The surface our binder covers has two parts: a helical face rich in hydrophobic side chains, and beside it a patch of strands and loops. It belongs to MraZ, a transcriptional regulator from Veillonella.

Here is the target: MMFMGEYSHTIDTKGRLIIPAKLREQLGDSCIMTKSLDNCLAIYTYEVFEAKATQLAAQSNGKASVRGLKRSIFANANELEFDKQGRILVPATLRNYAFLKKEAVVIGAGDHVEIWSREHWDAYSADMDANMEALTENMEGLIF

And here is our starting minibinder, 64 residues long: SFYYGLAGLSEKARKLLEKIYLKAAKVKNIEEAFEKYADEYDKLSEEDQEKVIDLVAMMWFVFN

Backbone model:
Amino acid sequence: MMFMGEYSHTIDTKGRLIIPAKLREQLGDSCIMTKSLDNCLAIYTYEVFEAKATQLAAQSNGKASVRGLKRSIFANANELEFDKQGRILVPATLRNYAFLKKEAVVIGAGDHVEIWSREHWDAYSADMDANMEALTENMEGLIF
Amino acid sequence: SFYYGLAGLSEKARKLLEKIYLKAAKVKNIEEAFEKYADEYDKLSEEDQEKVIDLVAMMWFVFN
């Protein structure tokens, strides 16, 4: 399953955002929203989130590092449901983290969906275009 | 652009996160990289610790 595309939508005064129907169909009935790098939000299918969480949970709790990571991941995870109009509620804490006000960009990002503020997406895209050659040479282990 | 989400971190916390990031890229393991700098992490303020652990967890989730 691969999420693709770029879509512009607005967030209403209650914090609701339409997710494009194609992406909603791929996400299924239950999905998880969390904070992601670059001050955007990520939405995973339940299956993908569970697989990643299980991978981390299989590691020993004897290390403070592993316990800390588990706490952060699960505390920041928000199970979502779509309403009849295909909207999700973006919690205020996540809207603040992602600087979401009115205009949002929803993108497919391979194995997940991302939500960006319009301003940050435009800035990120401009930086990426301007620095593409340098970024592709140095993308090992970093954000693509 | 790699550290776009670093706003509000002290310089000490930002430098620590950079060390963790570079180590994680080298060893291809976020948990191991974070554990290597656990003593330095423990010396941060509570506010900085919370921000750093969230960013390390985001890195973990993106890369795994």
């Amino acid at each position: 399953m691969m999420f693709m595309g770029e879509y512009s939508h607005t967030i209403d005064t209650k914090g609701r955002l339409i997710i494009p129907a194609k992406l909603r169909e791929q996400l299924g009935d239950s999905c998880i929203m969390t904070k992601s790098l670059d001050n955007c939000l990520a939405i995973y299918t339940y299956e993908v989130f569970e697989a990643k969480a299980t991978q981390l949970a299989a590691q020993s709790n004897g290390k403070a590092s592993v316990r800390g990571l588990k706490r952060s991941i699960f505390a920041n995870a928000n199970e979502l449901e779509f309403d009849k109009q295909g909207r999700i509620l973006v919690p205020a804490t996540l809207r603040n983290y992602a600087f979401l006000k009115k205009e949002a960009v929803v993108i497919g990002a391979g194995d997940h969906v991302e939500i960006w503020s319009r301003e940050h997406w435009d800035a990120y895209s401009a930086d990426m275009d301007a620095n593409m050659e340098a970024l592709t040479e140095n993308m090992e282990g970093l954000i693509f | 652009s790699f550290y776009y989400g670093l706003a509000g971190l002290s310089e000490k916390a930002r430098k620590l996160l950079e060390k963790i990031y570079l180590k994680a890229a080298k060893v291809k393991n976020i948990e191991e990289a974070f554990e290597k700098y656990a003593d330095e992490y423990d010396k941060l303020s509570e506010e900085d610790q919370e921000k750093v652990i969230d960013l390390v967890a985001m890195m973990w989730f993106v890369f795994n």

The binder's fourth helix supplies most of the contacts, reaching from the target's Leu37 to its Leu69 and Ile73. Every structure and binding outcome here is a computer prediction, not a measurement. Each variant makes substitutions in the running best, the best binder so far.

## Variant 1

We begin with glycine 5 to glutamine, glutamate 31 to valine and methionine 58 to serine. Predicted binding is stronger than at the start, so this becomes the running best.

Gln5 hydrogen-bonds to the target's Tyr97 and Asp38 backbone. Val31 still touches target Gln59, without glutamate's hydrogen bond, while Ser58 gives up most of methionine's packing. The whole pose shifts too, so no single substitution can take the credit.

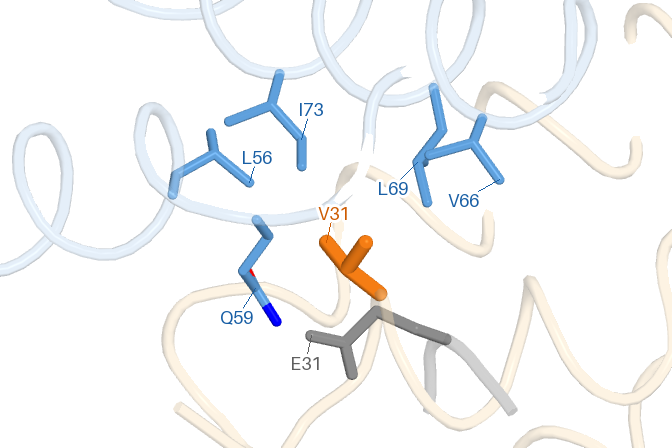
Glutamate 31 (gray) to valine (orange), with target residues including Gln59 and Val66 in blue. Each close-up shows one of several predicted models, with close polar atoms joined by dashes; the description keeps to bonds found in a majority of the models.

## Variant 2

If we change aspartate 54 to tyrosine and alanine 57 to asparagine, we expect much weaker binding. The model cannot place this binder reliably. Tyrosine cannot keep Asp54's salt bridge to target Lys35, and asparagine may crowd the spot where Ala57 meets target Ser72 and Ile73.

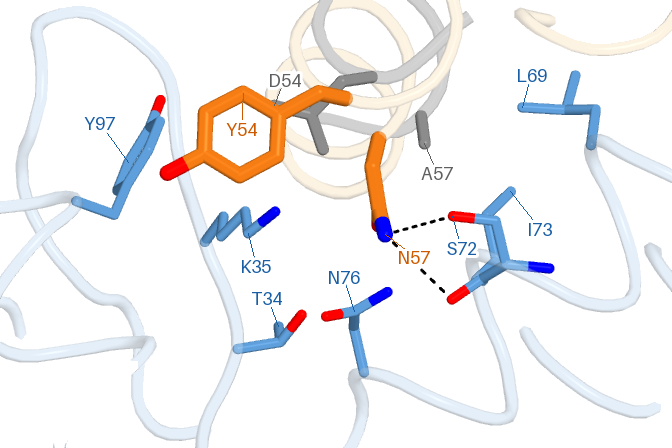
Aspartate 54 to tyrosine and alanine 57 to asparagine, near target Lys35, Ser72 and Ile73.

## Variant 3

Aspartate 39 to glutamate, alanine 57 to glutamine, serine 58 to glycine: a loss in predicted affinity. Gln57 gains hydrogen bonds to target Ser72 and Asn76, but Glu39 loses the salt bridge to target Lys63, and binder Gln5 its bond to target Tyr97. Those losses may outweigh the new bonds.

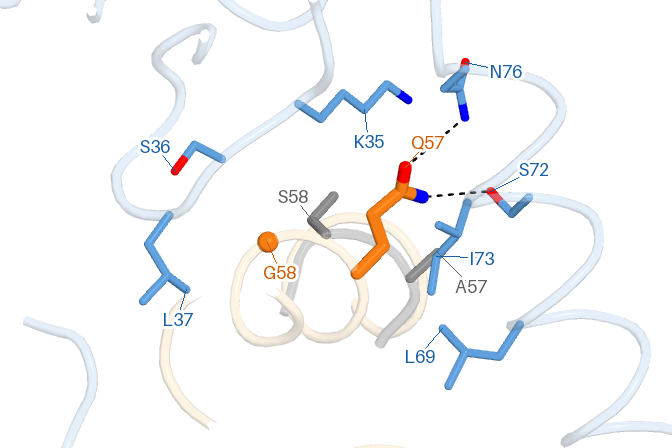
Alanine 57 to glutamine and serine 58 to glycine, near target Ser72 and Asn76.

## Variant 4

With asparagine 29 to tyrosine and alanine 38 to glutamine, modelled binding is far weaker than in the running best. No dependable complex emerges. Asn29's hydrogen bond to target Gln59 may be missed, or glutamine may not fit where Ala38 rests against target Lys63.

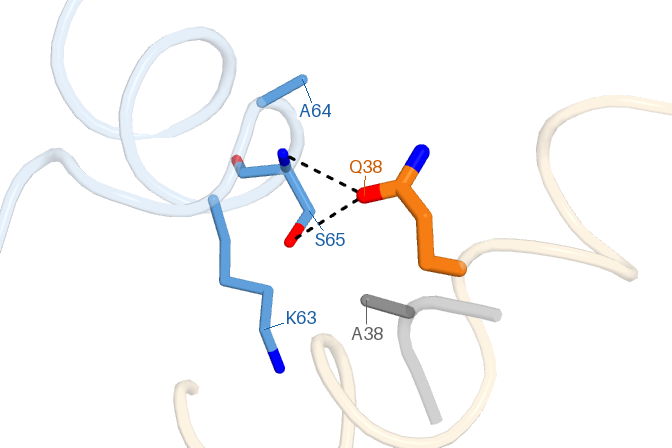
Alanine 38 to glutamine, beside target Lys63, Ala64 and Ser65.

## Variant 5

Change isoleucine 53 to valine, alanine 57 to tyrosine and asparagine 64 to tyrosine, and the binder is predicted to hold much less strongly. Its placement is uncertain. A ring in alanine's spot against target Ser72 and Ile73 could clash, though the other substitutions may also contribute.

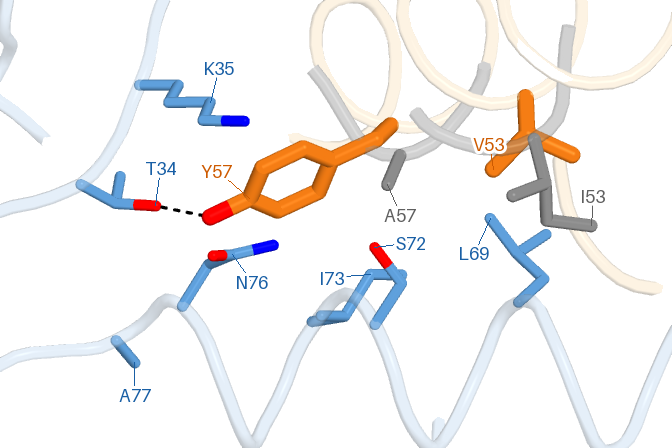
Isoleucine 53 to valine and alanine 57 to tyrosine, near target Leu69 and Ile73.

## Variant 6

Lysine 23 to glutamate with isoleucine 53 to arginine: a gain in computed affinity, and we keep both. Position 23 has no lasting target contact either way. Arg53 preserves the packing against target Gly68 and Leu69 and adds a hydrogen bond to Ser72. Arginine plausibly suits this site because it combines a hydrocarbon stem with a polar tip.

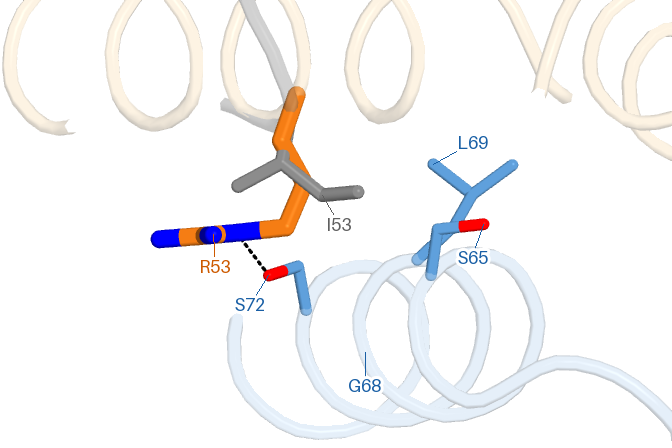
Isoleucine 53 to arginine, beside target Gly68, Leu69 and Ser72.

## Variant 7

With glutamate 32 to aspartate, aspartate 39 to glutamine and arginine 53 to proline, predicted binding is far weaker than in the running best. Gln39 loses the salt bridge to target Lys63, and Pro53 reaches only target Gly68. Proline, lacking a backbone amide hydrogen, may also disturb the fourth helix.

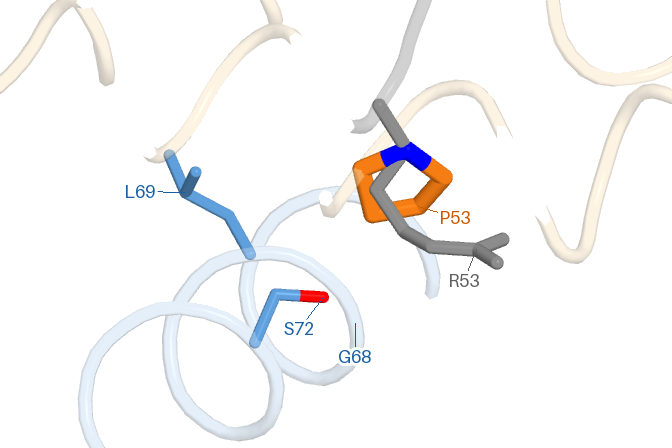
Arginine 53 to proline, beside target Gly68, Leu69 and Ser72.

## Variant 8

If we take glutamine 5 to serine, arginine 53 to alanine and serine 58 to leucine, we expect a much looser hold. Leu58 packs more broadly, along target Lys35 to Leu37. That apparently cannot repay the hydrogen bonds to target Asp38, Tyr97 and Ser72 that the two shortened side chains surrender.

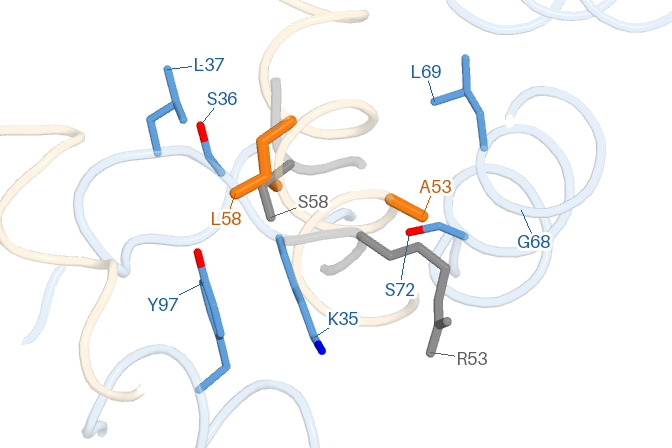
Arginine 53 to alanine and serine 58 to leucine, near target Leu37 and Gly68.

## Variant 9

Valine 56 to alanine with phenylalanine 61 to alanine: a gain in predicted affinity, and both carry forward. Ala56 only grazes target Leu69. Ala61 sheds the ring's packing, but touches target Ser36 and makes a backbone hydrogen bond to Tyr44. Perhaps less bulk lets the helix settle better against the strands.

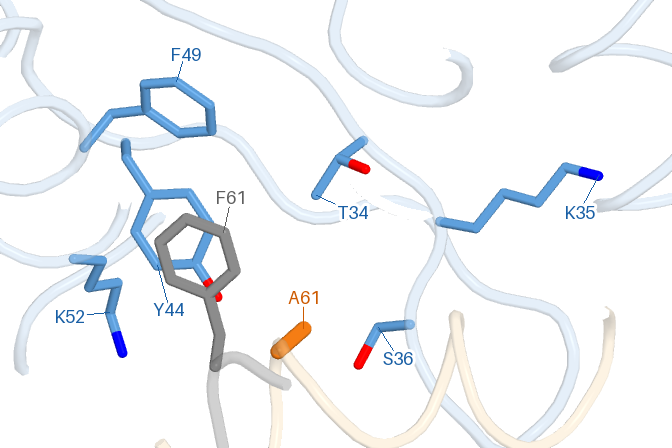
Phenylalanine 61 to alanine, among target Ser36, Tyr44 and Phe49.

## Variant 10

With glutamate 35 to isoleucine, tyrosine 41 to aspartate and valine 62 to arginine, computed binding is far weaker than in the running best. We have no trustworthy arrangement to inspect. Tyr41 normally lies against target Ser65, and Val62 against target Leu37, so charges may be unwelcome at these packing sites.

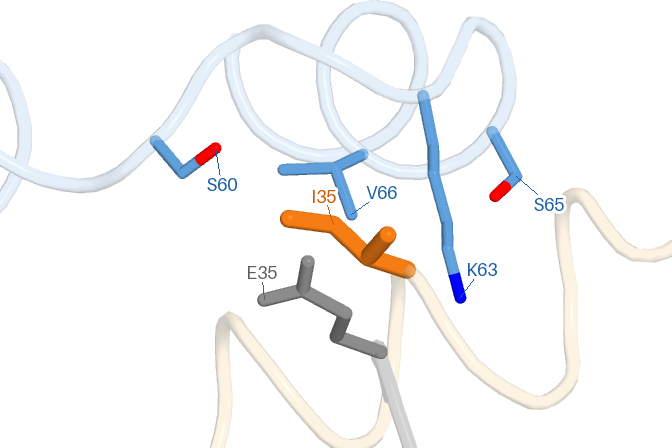
Glutamate 35 to isoleucine, overlaid on the earlier pose near target Lys63 and Val66.

## Variant 11

Change valine 31 to methionine, phenylalanine 34 to aspartate and valine 62 to glycine, and predicted binding falls sharply. Again the model finds no convincing fit. A likely cost is lost hydrophobic packing, from Phe34 on target Leu69 and from Val62 on target Leu37.

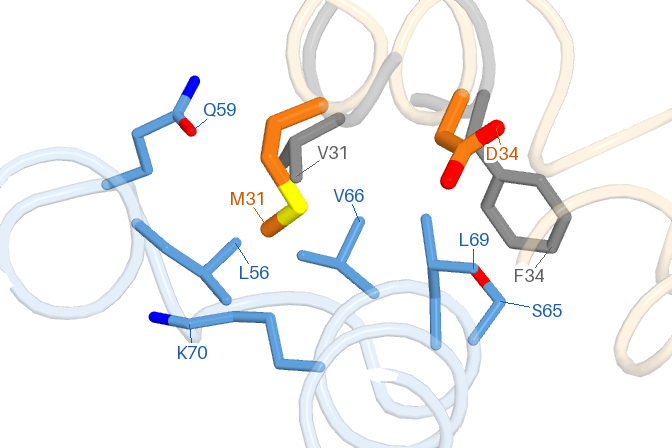
Valine 31 to methionine and phenylalanine 34 to aspartate, overlaid on the earlier pose near target Gln59 and Leu69.

## Variant 12

Serine 10 to threonine, valine 27 to isoleucine, isoleucine 30 to valine: a gain in modelled affinity, and all three stay. None does more than brush the target, so their own contacts don't explain it. The effect may be indirect, since binder Ser1, Phe34 and Ala61 gain interactions with target Asp38, Val66 and Tyr44, respectively.

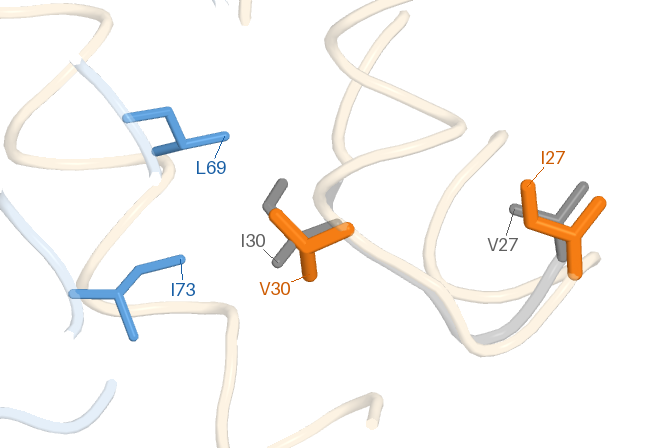
Valine 27 to isoleucine and isoleucine 30 to valine, with target Leu69 and Ile73.

## Variant 13

With glutamate 32 to lysine and tryptophan 60 to phenylalanine, predicted binding is about as strong as in the running best, which we retain. Lys32 leans on target Gln59. Phe60 loses target Ala53 but keeps tryptophan's other partners, suggesting that a smaller aromatic ring can serve.

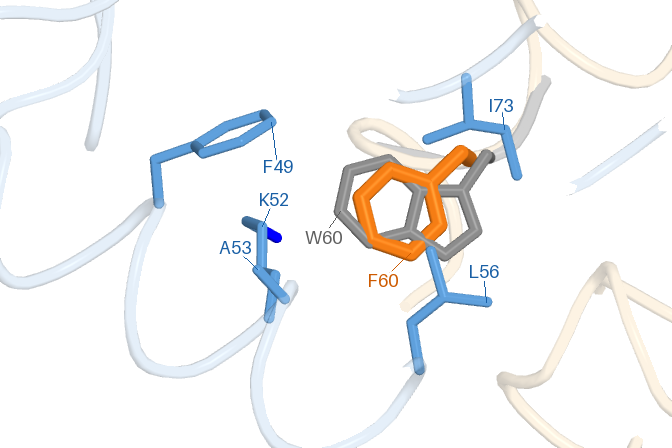
Tryptophan 60 to phenylalanine, among target Phe49, Leu56 and Ile73.

## Variant 14

If we change serine 58 to glutamine, alanine 61 to isoleucine and phenylalanine 63 to tryptophan, we expect weaker binding. Gln58 adds a hydrogen bond to target Tyr97, and Ile61 reaches target Thr34. But Trp63 leaves target Leu37, and binder Arg53 slips off target Leu69, perhaps because the extra bulk displaces the helix.

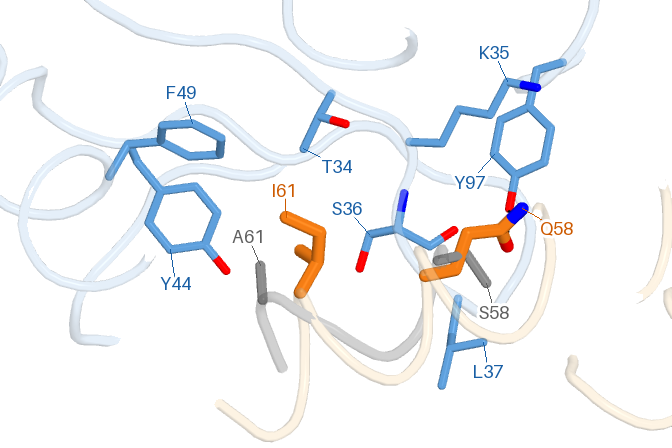
Serine 58 to glutamine and alanine 61 to isoleucine, near target Tyr44 and Tyr97.

## Variant 15

Glutamate 35 to aspartate with phenylalanine 63 to leucine: essentially no change in computed affinity, so the running best stands. Asp35 gains a salt bridge to target Lys63 and a hydrogen bond to target Asn61, while binder Leu63 loses touch with target Leu37. The effects may cancel.

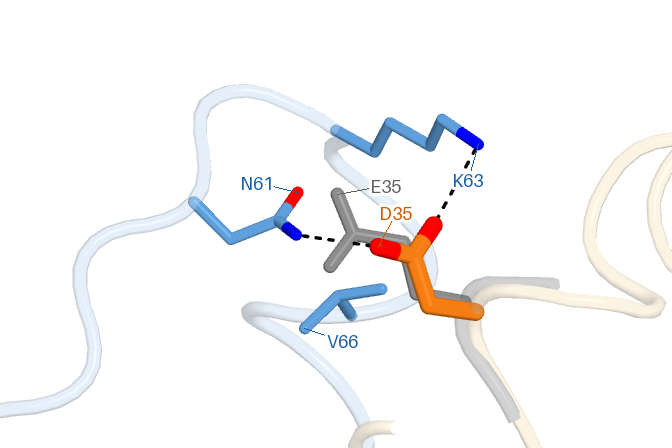
Glutamate 35 to aspartate, beside target Asn61, Lys63 and Val66.

## Variant 16

With serine 1 to tyrosine, glutamate 35 to valine and tyrosine 41 to threonine, predicted binding is far weaker than in the running best. The original residues contact target Asp38, Val66 and Ser65, respectively. Valine and threonine, branched close to the backbone, may strain the third helix, but without a reliable pose the cause stays open.

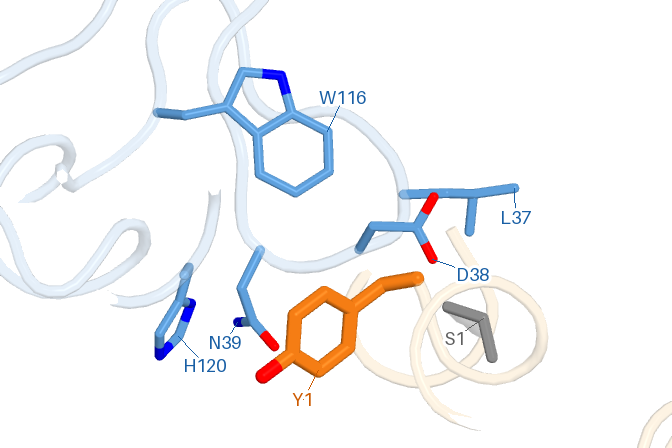
Serine 1 to tyrosine, overlaid on the earlier pose near target Asp38 and Asn39.

## What this target wants

The best design overall is variant 12, which also carries the substitutions from variants 1, 6 and 9. It is predicted to bind far better than the start, with a confidently modelled interface.

Here is its sequence: SFYYQLAGLTEKARKLLEKIYLEAAKIKNVVEAFEKYADEYDKLSEEDQEKVRDLAASMWAVFN

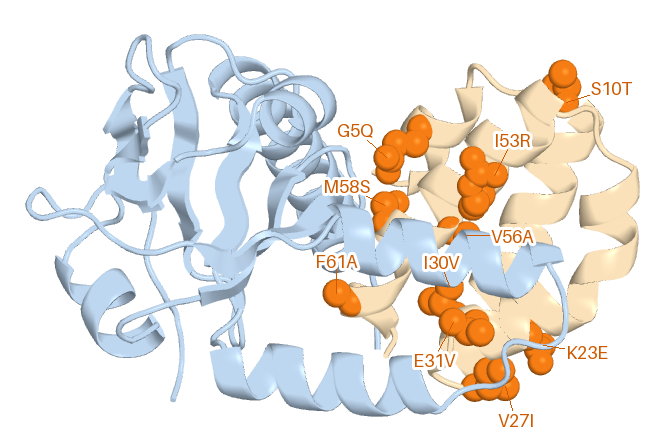
The final complex, with the target pale blue, the binder pale orange and side chains that differ from the start as orange spheres.

On the target's helical face, the predictions favor an aromatic ring at binder position 60, against target Phe49, Leu56 and Ile73. They favor binder Phe34 on target Leu69, and a long, polar-tipped Arg53 reaching target Ser72. Around target Leu37, they favor hydrophobic side chains at binder positions 2, 59 and 62. Binder Gln5 and Asn29 add hydrogen bonds to target Tyr97 and Gln59.

Elsewhere along the fourth helix, they favor small residues: alanine at 56, 57 and 61, and serine at 58. They argue against enlarging 57, putting proline at 53, or placing charges at 34, 41 and 62. Since every variant combines substitutions, each of these preferences remains an inference.